# Design review: a nanobody against Burkholderiales ferredoxin

The target is a ferredoxin from Burkholderiales: MSKQDVLGNKVWTVTIQPQGWTCEAQDELSLLEAALLEGIRIPNSCRNGTCRTCMCQMRAGEIRYQIDWPGLSLEEKQEGWILPCVAQACSDVVLDVPAAVKV

The starting nanobody, numbered sequentially along its chain: EVQLVESGGGLVQAGGSLRLSCAASGFTVSSYRMGWYRQAPGKQRVVVASIDRSGYLFYPDSVKGRFTISRDNAKNTVYLQMNSLKPEDTAVYYCAKSDSAGYTYTMHWGQGTQVTVSS

Folding the sequences together gives this model.
Amino acid sequence: MSKQDVLGNKVWTVTIQPQGWTCEAQDELSLLEAALLEGIRIPNSCRNGTCRTCMCQMRAGEIRYQIDWPGLSLEEKQEGWILPCVAQACSDVVLDVPAAVKV
Amino acid sequence: EVQLVESGGGLVQAGGSLRLSCAASGFTVSSYRMGWYRQAPGKQRVVVASIDRSGYLFYPDSVKGRFTISRDNAKNTVYLQMNSLKPEDTAVYYCAKSDSAGYTYTMHWGQGTQVTVSS
């Protein structure tokens, strides 16, 4: 049994496009942190949701922000822009991060 | 107030086609990301198609080239054309509307329509 089942928490798959990379995210980690743990670096600077360097399109899935005021306008949220540095997965997610690199 | 009603599901032989419809009320479909998700027994709900406000289309590799999402703004309806169906496409298919309020990005779901593909 995988660790995701034993802890009672769901483990979600994060798919990074266009590269086709995947990583696992747990409820407590941001998408940026989850990716980094598996050697995938999403562009970032402040890591606290204010500078928008990590901003990317989420094509599918659900998230919750770890902060009350992510640095996105209402229009940007409606268009599917997210801040992976302060977002945690609530389902499997698909992110467009062409600038993501293996580290 | 927001309602999504899926229809068009059923039993079809492998290689066949189905067209699903999602009639929406309480909002305008062109103003939100709309999608189709599916859930097979014992599995998580996963995306099979989405269309955003600008018309940008997304499909996972498992259905790319076989499934097509579209919308008809005059009827406030979203469609999923499914061709070359395989037994692994068997699932309940859900229409979804984005909900970007506050500190979450989640989906509002319809009740689903069963698609069963026999070999």

Every structure and outcome here is computed, and no binding has been measured.

## CDR1 and the CDR3 loop

The first design puts serine in place of the binder's Arg33 and histidine in place of Thr106. Arg33 hydrogen-bonds to the backbone of target Met58 and rests against Arg59, while Thr106 touches target Glu62. For binding to the target, the pair is predicted to be very harmful. No reliable pose emerges, so neither substitution can be singled out, and the starting nanobody remains the current lead.

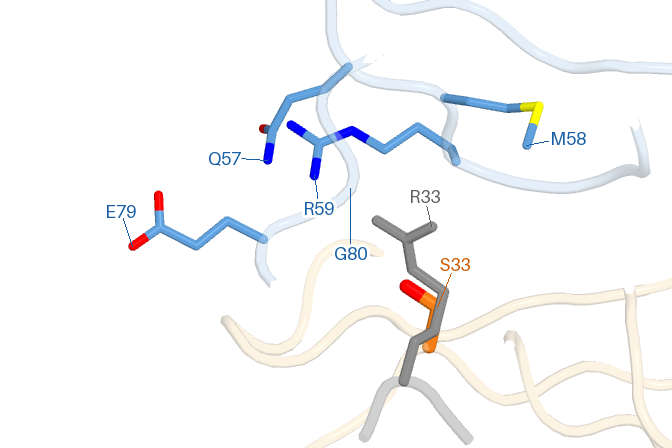
Serine (orange) in place of binder Arg33 (gray), with target Gln57, Met58, Arg59 and Glu79 in blue. Only one of the repeated predictions is pictured each time, with dashes for its possible hydrogen bonds; some don't hold up in repeat predictions, and the text doesn't count them.

Next come asparagine in place of Tyr103 and leucine in place of Met107. Tyr103 pairs backbone to backbone with target Tyr65, and Met107 meets target Glu62 through packing and a backbone hydrogen bond. With these substitutions, the binder is predicted to hold the target more firmly, and both enter the current lead. The backbone bonds persist, and Asn103 adds a possibly helpful contact with target Asp68. Binder Arg33 gains a bond to the backbone of target Glu79, while target Arg59 loses its packing with binder Arg33 and its salt bridge with binder Asp52.

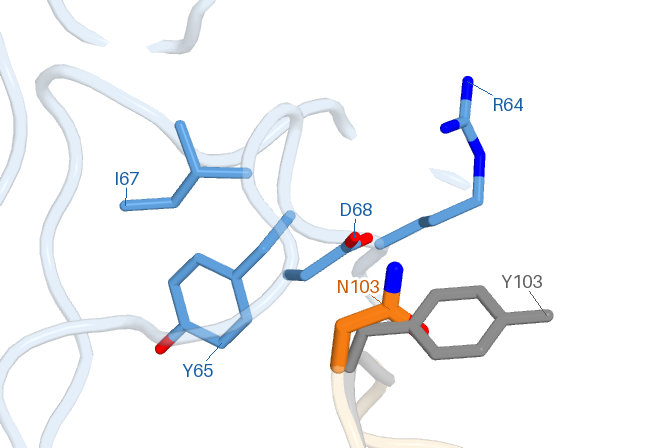
Asparagine in place of Tyr103, beside target Tyr65 and Asp68.

Leucine goes in place of both Ser100, which touches target Lys77, and Tyr105, which lies against target Met58 and Ile63 and pairs with the Ile63 backbone. The expected result is a binder that holds less tightly, so the current lead stands. Both leucines keep those contacts, but binder Gly102 loses its backbone bond to target Lys77, suggesting a disturbed loop.

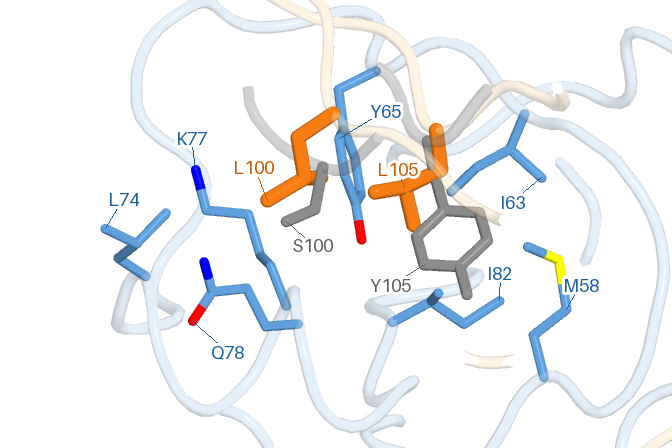
Leucines in place of Ser100 and Tyr105, with target Met58, Ile63 and Lys77.

Another design combines leucine in place of Tyr56, isoleucine in place of Thr104 and tryptophan in place of Tyr105. Tyr56 touches target Arg59, Thr104 target Arg64, and Tyr105 target Met58 and Ile63. Carrying these substitutions, the modelled complex appears far less stable than the current lead's. Its arrangement is uncertain, though added bulk in CDR3 might hinder backbone pairing.

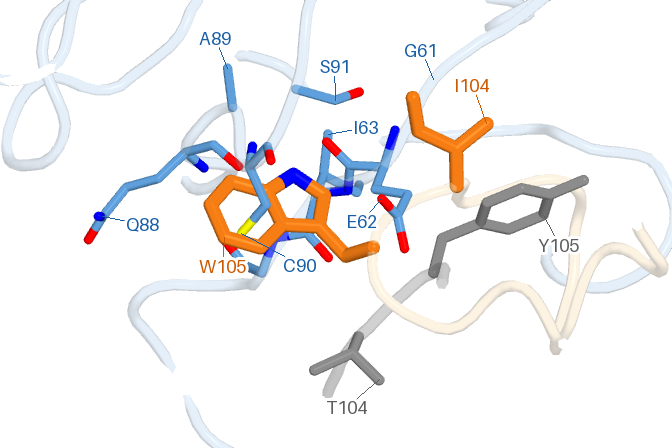
Isoleucine in place of Thr104 and tryptophan in place of Tyr105, laid onto the earlier pose near target Ile63 and Arg64.

Aspartate in place of Asn103 comes with asparagine in place of both Thr104 and Tyr105. This stretch contacts target Met58, Ile63, Arg64, Tyr65 and Asp68. According to the prediction, the substitutions make the binder worse at holding the target. Asn104 and Asn105 keep their positions' partners, but Asp103 gives up the pairing with target Tyr65 and reaches Trp69 and Pro70. It also sits near target Asp68, so charge repulsion may contribute.

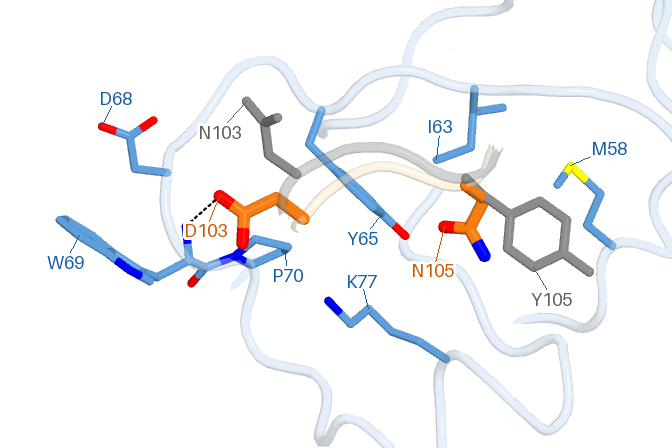
Aspartate in place of Asn103 and asparagine in place of Tyr105, with target Ile63, Tyr65, Asp68 and Trp69.

Tyrosine in place of Arg33 is paired with glutamate in place of Thr106. In the current lead, Arg33 hydrogen-bonds to target Gln57 and the backbones of Met58 and Glu79, while Thr106 only grazes target Glu62. For predicted binding, the combination is highly damaging. The binder cannot be placed with confidence. Tyrosine probably cannot reproduce arginine's spread of hydrogen bonds, and glutamate could repel target Glu62.

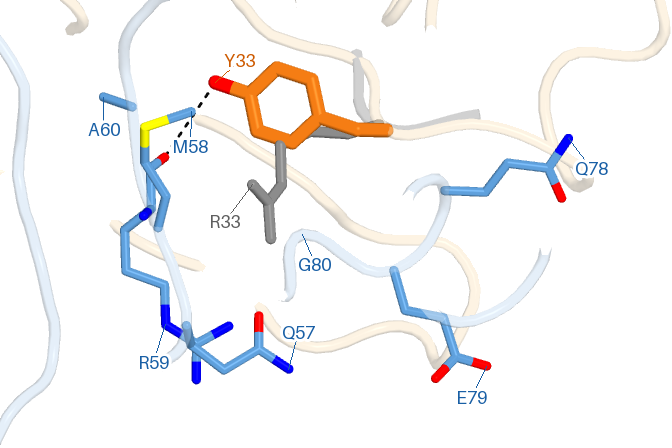
Tyrosine in place of Arg33, with target Gln57, Met58 and Glu79.

## The contacts around target Arg59, Ile63 and Glu79

Leucine in place of binder Arg53 accompanies isoleucine in place of Thr104 and tryptophan in place of Tyr105. Arg53 hydrogen-bonds to target Gln78 and forms a salt bridge with Glu79, while the other two cover target Arg64, Met58 and Ile63. With this set, the binder is expected to hold the target much less firmly. No dependable pose is found. Leucine cannot form the salt bridge, but the same CDR3 pair also fared badly in a design that kept Arg53.

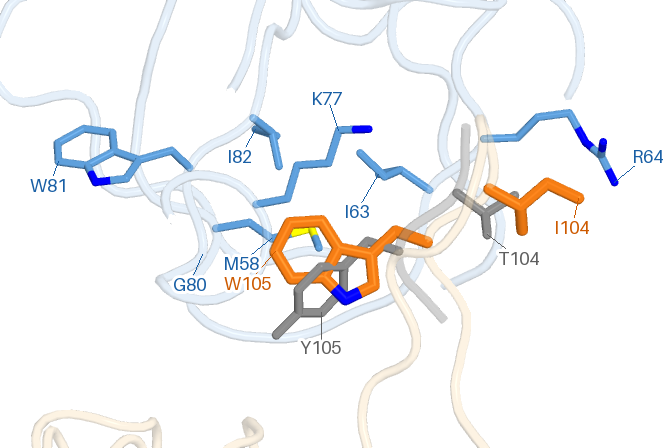
Isoleucine in place of Thr104 and tryptophan in place of Tyr105, with target Met58, Ile63 and Arg64.

The next design has tyrosine in place of Arg33 and aspartate in place of Gly102. Arg33 bonds to target Gln57, Met58 and Glu79, and the Gly102 backbone to target Lys77. The prediction is that this leaves the nanobody binding far less tightly. Its new contacts cannot be trusted, but every design so far without Arg33 has fallen sharply, which casts suspicion on that loss.

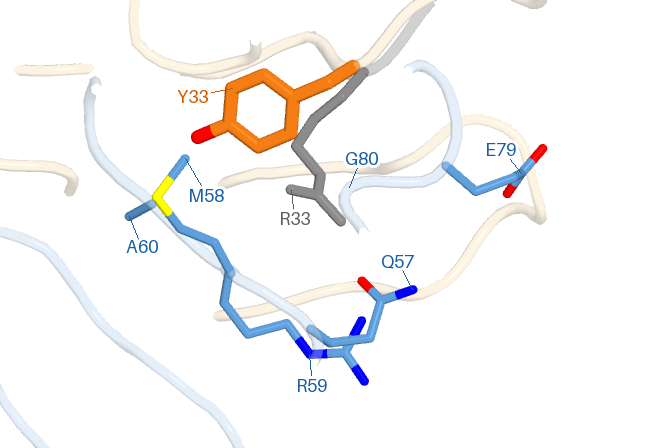
Tyrosine in place of Arg33, laid onto the earlier pose beside target Gln57, Met58 and Glu79.

Leucine in place of the binder's Phe58 is tried alone. The phenyl ring lies against target Arg59 and Val94. Carrying leucine, the computed complex appears much less stable than the current lead's. Leu58 touches the same residues, so the contacts alone do not explain the drop. A flat aromatic face plausibly covers the arginine and valine better than a smaller, branched side chain.

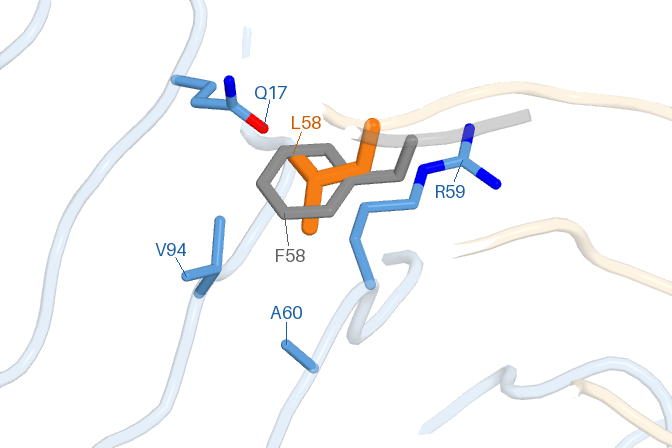
Leucine in place of Phe58, with target Gln17, Arg59 and Val94.

Glutamine in place of Arg53, glutamate in place of Tyr105 and arginine in place of Leu107 come together. Arg53 engages target Gln78 and Glu79, Tyr105 target Met58 and Ile63, and Leu107 target Glu62. According to the prediction, the binder becomes far worse at holding the target. It has no well-defined pose. Losing a salt bridge and setting a charge against hydrophobic side chains could each be costly.

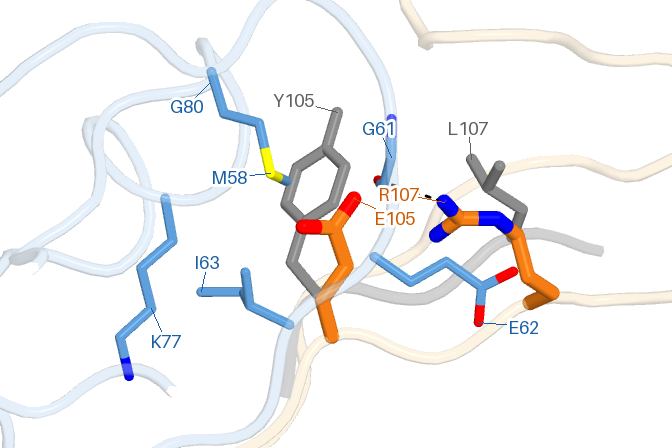
Glutamate in place of Tyr105 and arginine in place of Leu107, with target Met58, Glu62 and Ile63.

Glutamate in place of Phe58 and alanine in place of Tyr105 alter the binder's contacts with target Arg59 and Val94, and with Met58 and Ile63, respectively. The computed effect on binding is severely harmful. The binder's position is unresolved, but any attraction between glutamate and target Arg59 apparently fails to make up for the lost nonpolar surface.

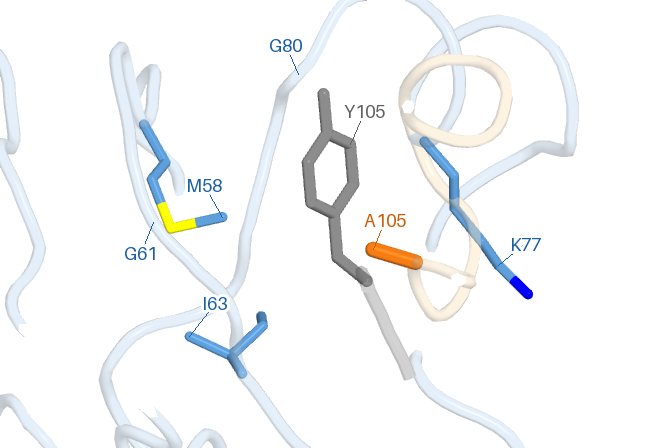
Alanine in place of Tyr105, laid onto the earlier pose near target Met58 and Ile63.

Threonine in place of Arg53 is combined with the original tyrosine in place of Asn103. Arg53 reaches target Gln78 and Glu79, and Asn103 meets target Tyr65 and Asp68. With both substitutions, the modelled binder holds the target less firmly. Thr53 only brushes target Glu79, and Tyr103 keeps its backbone pairing but loses target Asp68. Either loss may matter, despite a new bond from the backbone of binder Ser31 to target Gln78.

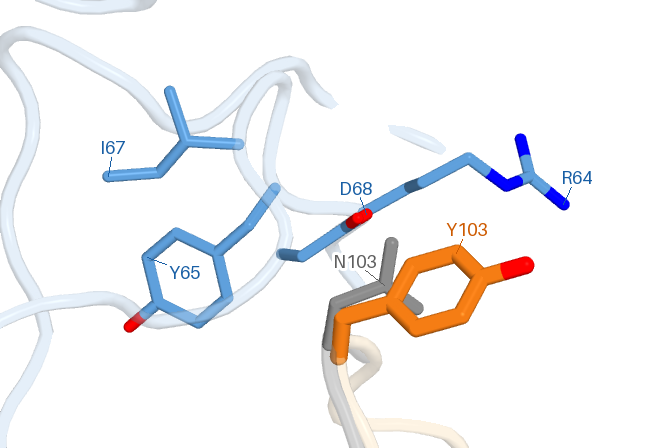
Tyrosine in place of Asn103, beside target Tyr65 and Asp68.

Isoleucine goes in place of Tyr56, which leans on target Arg59, and glutamate in place of Ser100, which touches target Lys77. The nanobody is expected to bind about as tightly as before, and neither substitution is kept. Ile56 scarcely reaches target Arg59, while Glu100 contacts target Lys77 and Gln78. The ring at binder position 56 may be dispensable, although opposing effects could be cancelling.

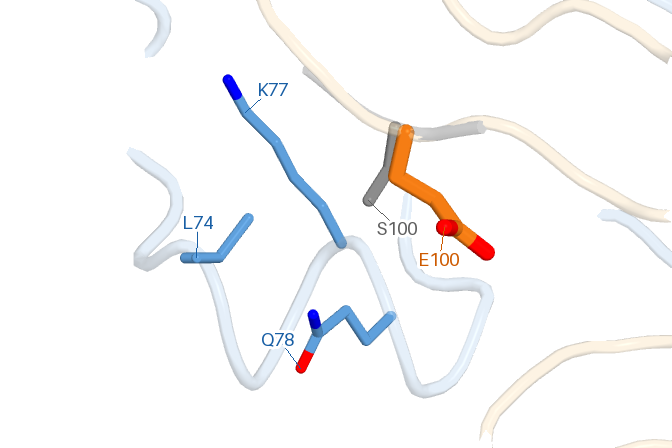
Glutamate in place of Ser100, with target Leu74, Lys77 and Gln78.

Serine in place of Phe58 comes with glycine in place of Tyr105. The first ring covers target Arg59 and Val94, the second Met58 and Ile63. Carrying this pair, the predicted complex looks far less stable than the current lead's. No convincing pose remains, probably because such small residues leave both patches uncovered.

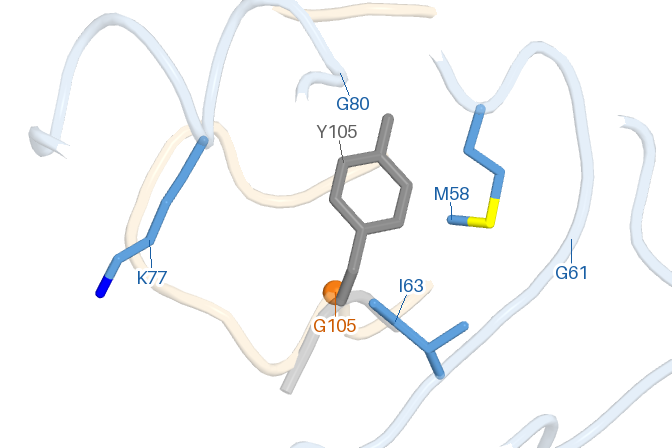
Glycine in place of Tyr105, laid onto the earlier pose near target Met58 and Ile63.

## CDR3 against target Ile63 and Lys77

Leucine in place of binder Tyr105 is now tried by itself, at the contact with target Met58 and Ile63. According to the prediction, it makes the binder no better or worse at holding the target, and the current lead keeps tyrosine. Leu105 preserves both the packing and the backbone pairing, so a medium-sized hydrophobic side chain seems sufficient. The earlier double-leucine loss therefore points to Leu100, alone or in combination.

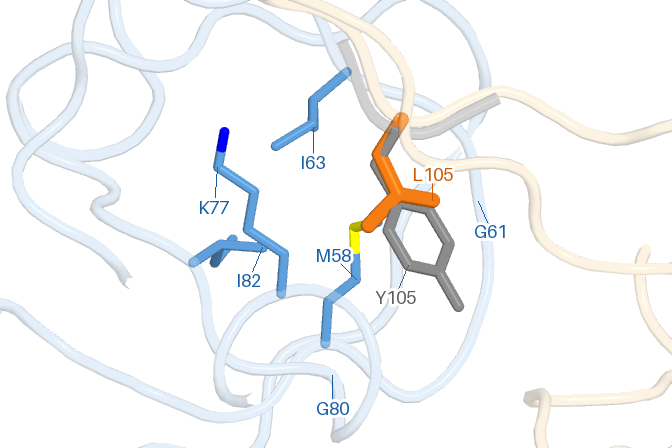
Leucine in place of Tyr105, with target Met58, Ile63 and Ile82.

Aspartate in place of Gly102 is also tried alone, where the binder's backbone bonds to target Lys77. For binding, it is predicted to be beneficial, and it joins the current lead. Asp102 keeps that bond, while binder Arg53 and Ser100 lose packing with target Gln78 and Lys77, respectively. No new contact explains the gain, though attraction to the lysine's positive charge is plausible. The result further implicates Tyr33 in the earlier design that carried both.

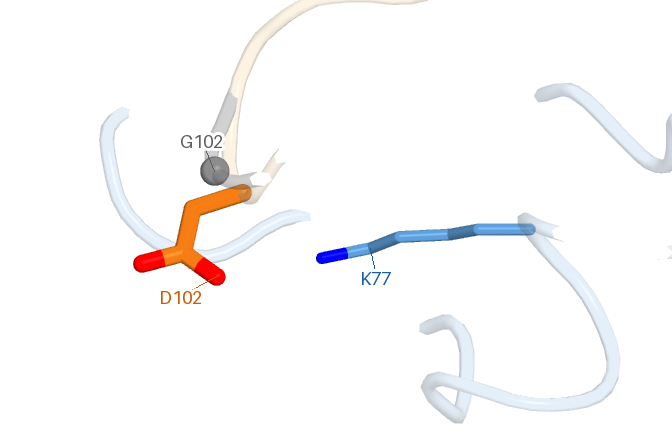
Aspartate in place of Gly102, beside target Lys77.

## CDR2 and CDR3 near target Arg59 and Asp68

One design brings threonine in place of Leu57, tyrosine in place of Phe58 and proline in place of Ser100. Leu57 has no consistent target contact, Phe58 covers target Arg59 and Val94, and Ser100 now touches target Gln78. With these substitutions, the binder is predicted to hold the target more firmly, and all three pass into the current lead. Tyr58 additionally reaches target Gln17, Pro100 meets target Lys77 and Gln78, and Thr57 still has no steady partner. Broader ring coverage or a stiffer loop could be responsible, but their shares cannot be separated.

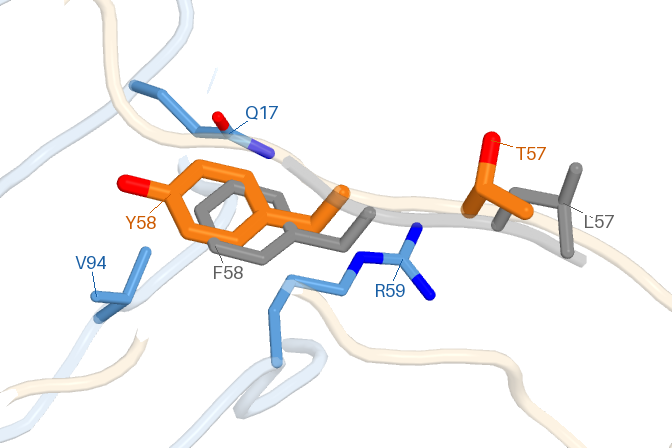
Threonine in place of Leu57 and tyrosine in place of Phe58, with target Gln17, Arg59 and Val94.

Valine goes in place of Asn103, which pairs with the backbone of target Tyr65 and touches Asp68. This is expected to leave binding about as tight, and asparagine stays. Val103 makes the same contacts, suggesting that they do not depend on a side-chain amide.

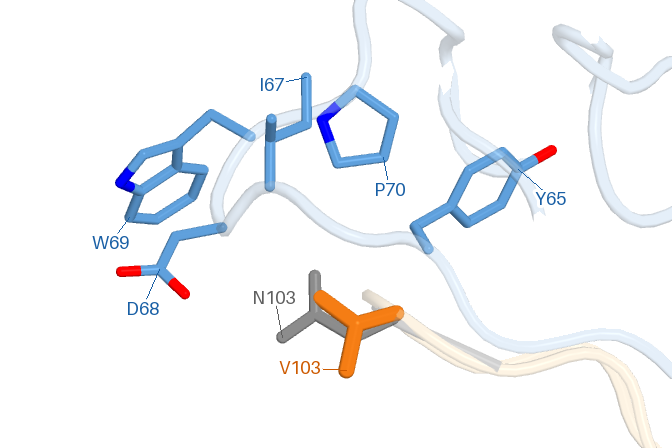
Valine in place of Asn103, with target Tyr65, Ile67 and Asp68.

Threonine goes in place of Ser50, which hydrogen-bonds to the backbone of target Arg59. Carrying it, the modelled complex appears about as stable as that of the current lead, which retains serine. Thr50 makes the same bond, presumably through the hydroxyl that both residues share.

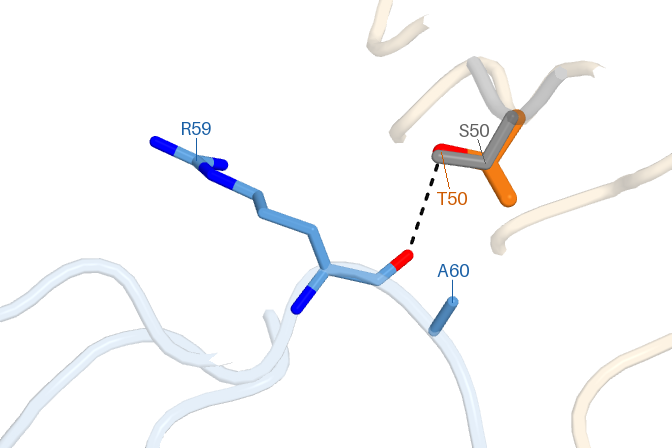
Threonine in place of Ser50, beside target Arg59 and Ala60.

## The whole interface

The best design carries Thr57, Tyr58, Pro100, Asp102, Asn103 and Leu107. It is predicted to bind far better than the starting nanobody, with a confidently modelled interface.

Its sequence: EVQLVESGGGLVQAGGSLRLSCAASGFTVSSYRMGWYRQAPGKQRVVVASIDRSGYTYYPDSVKGRFTISRDNAKNTVYLQMNSLKPEDTAVYYCAKSDPADNTYTLHWGQGTQVTVSS

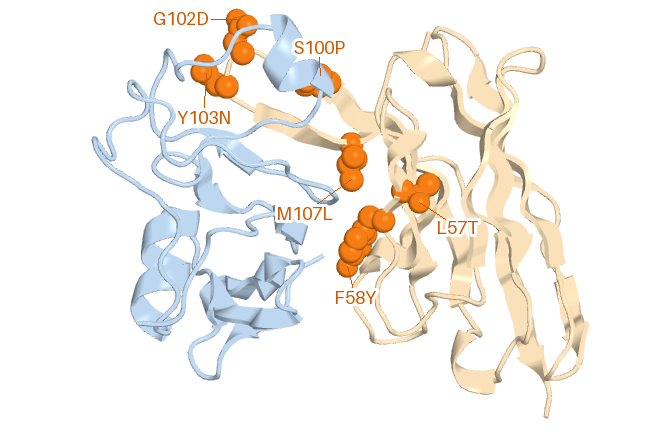
The final complex, with the target pale blue, the binder pale orange and the side chains that differ from the start as orange spheres.

Around target Arg59, the predictions favor an aromatic ring at binder position 58, where leucine alone is very costly. They also favor keeping binder Arg33, bonded to target Gln57 and Met58, and binder Arg53, which finally forms salt bridges with target Glu75 and Glu79. Neither arginine is ever replaced alone, so that evidence is less direct. Serine or threonine serves at binder position 50.

In CDR3, the predictions favor backbone pairing with target Ile63 and Tyr65, supported by tyrosine or leucine at binder position 105 and asparagine or valine at 103. Near target Lys77, they prefer aspartate to glycine at binder position 102, while Pro100 has support only as part of a group.

Designs with tiny residues, asparagine, glutamate or tryptophan at binder position 105, leucine at 100, or acidic residues facing target Asp68 or Glu62 all fare worse. Each carries other substitutions too, but on these predictions such choices are best avoided.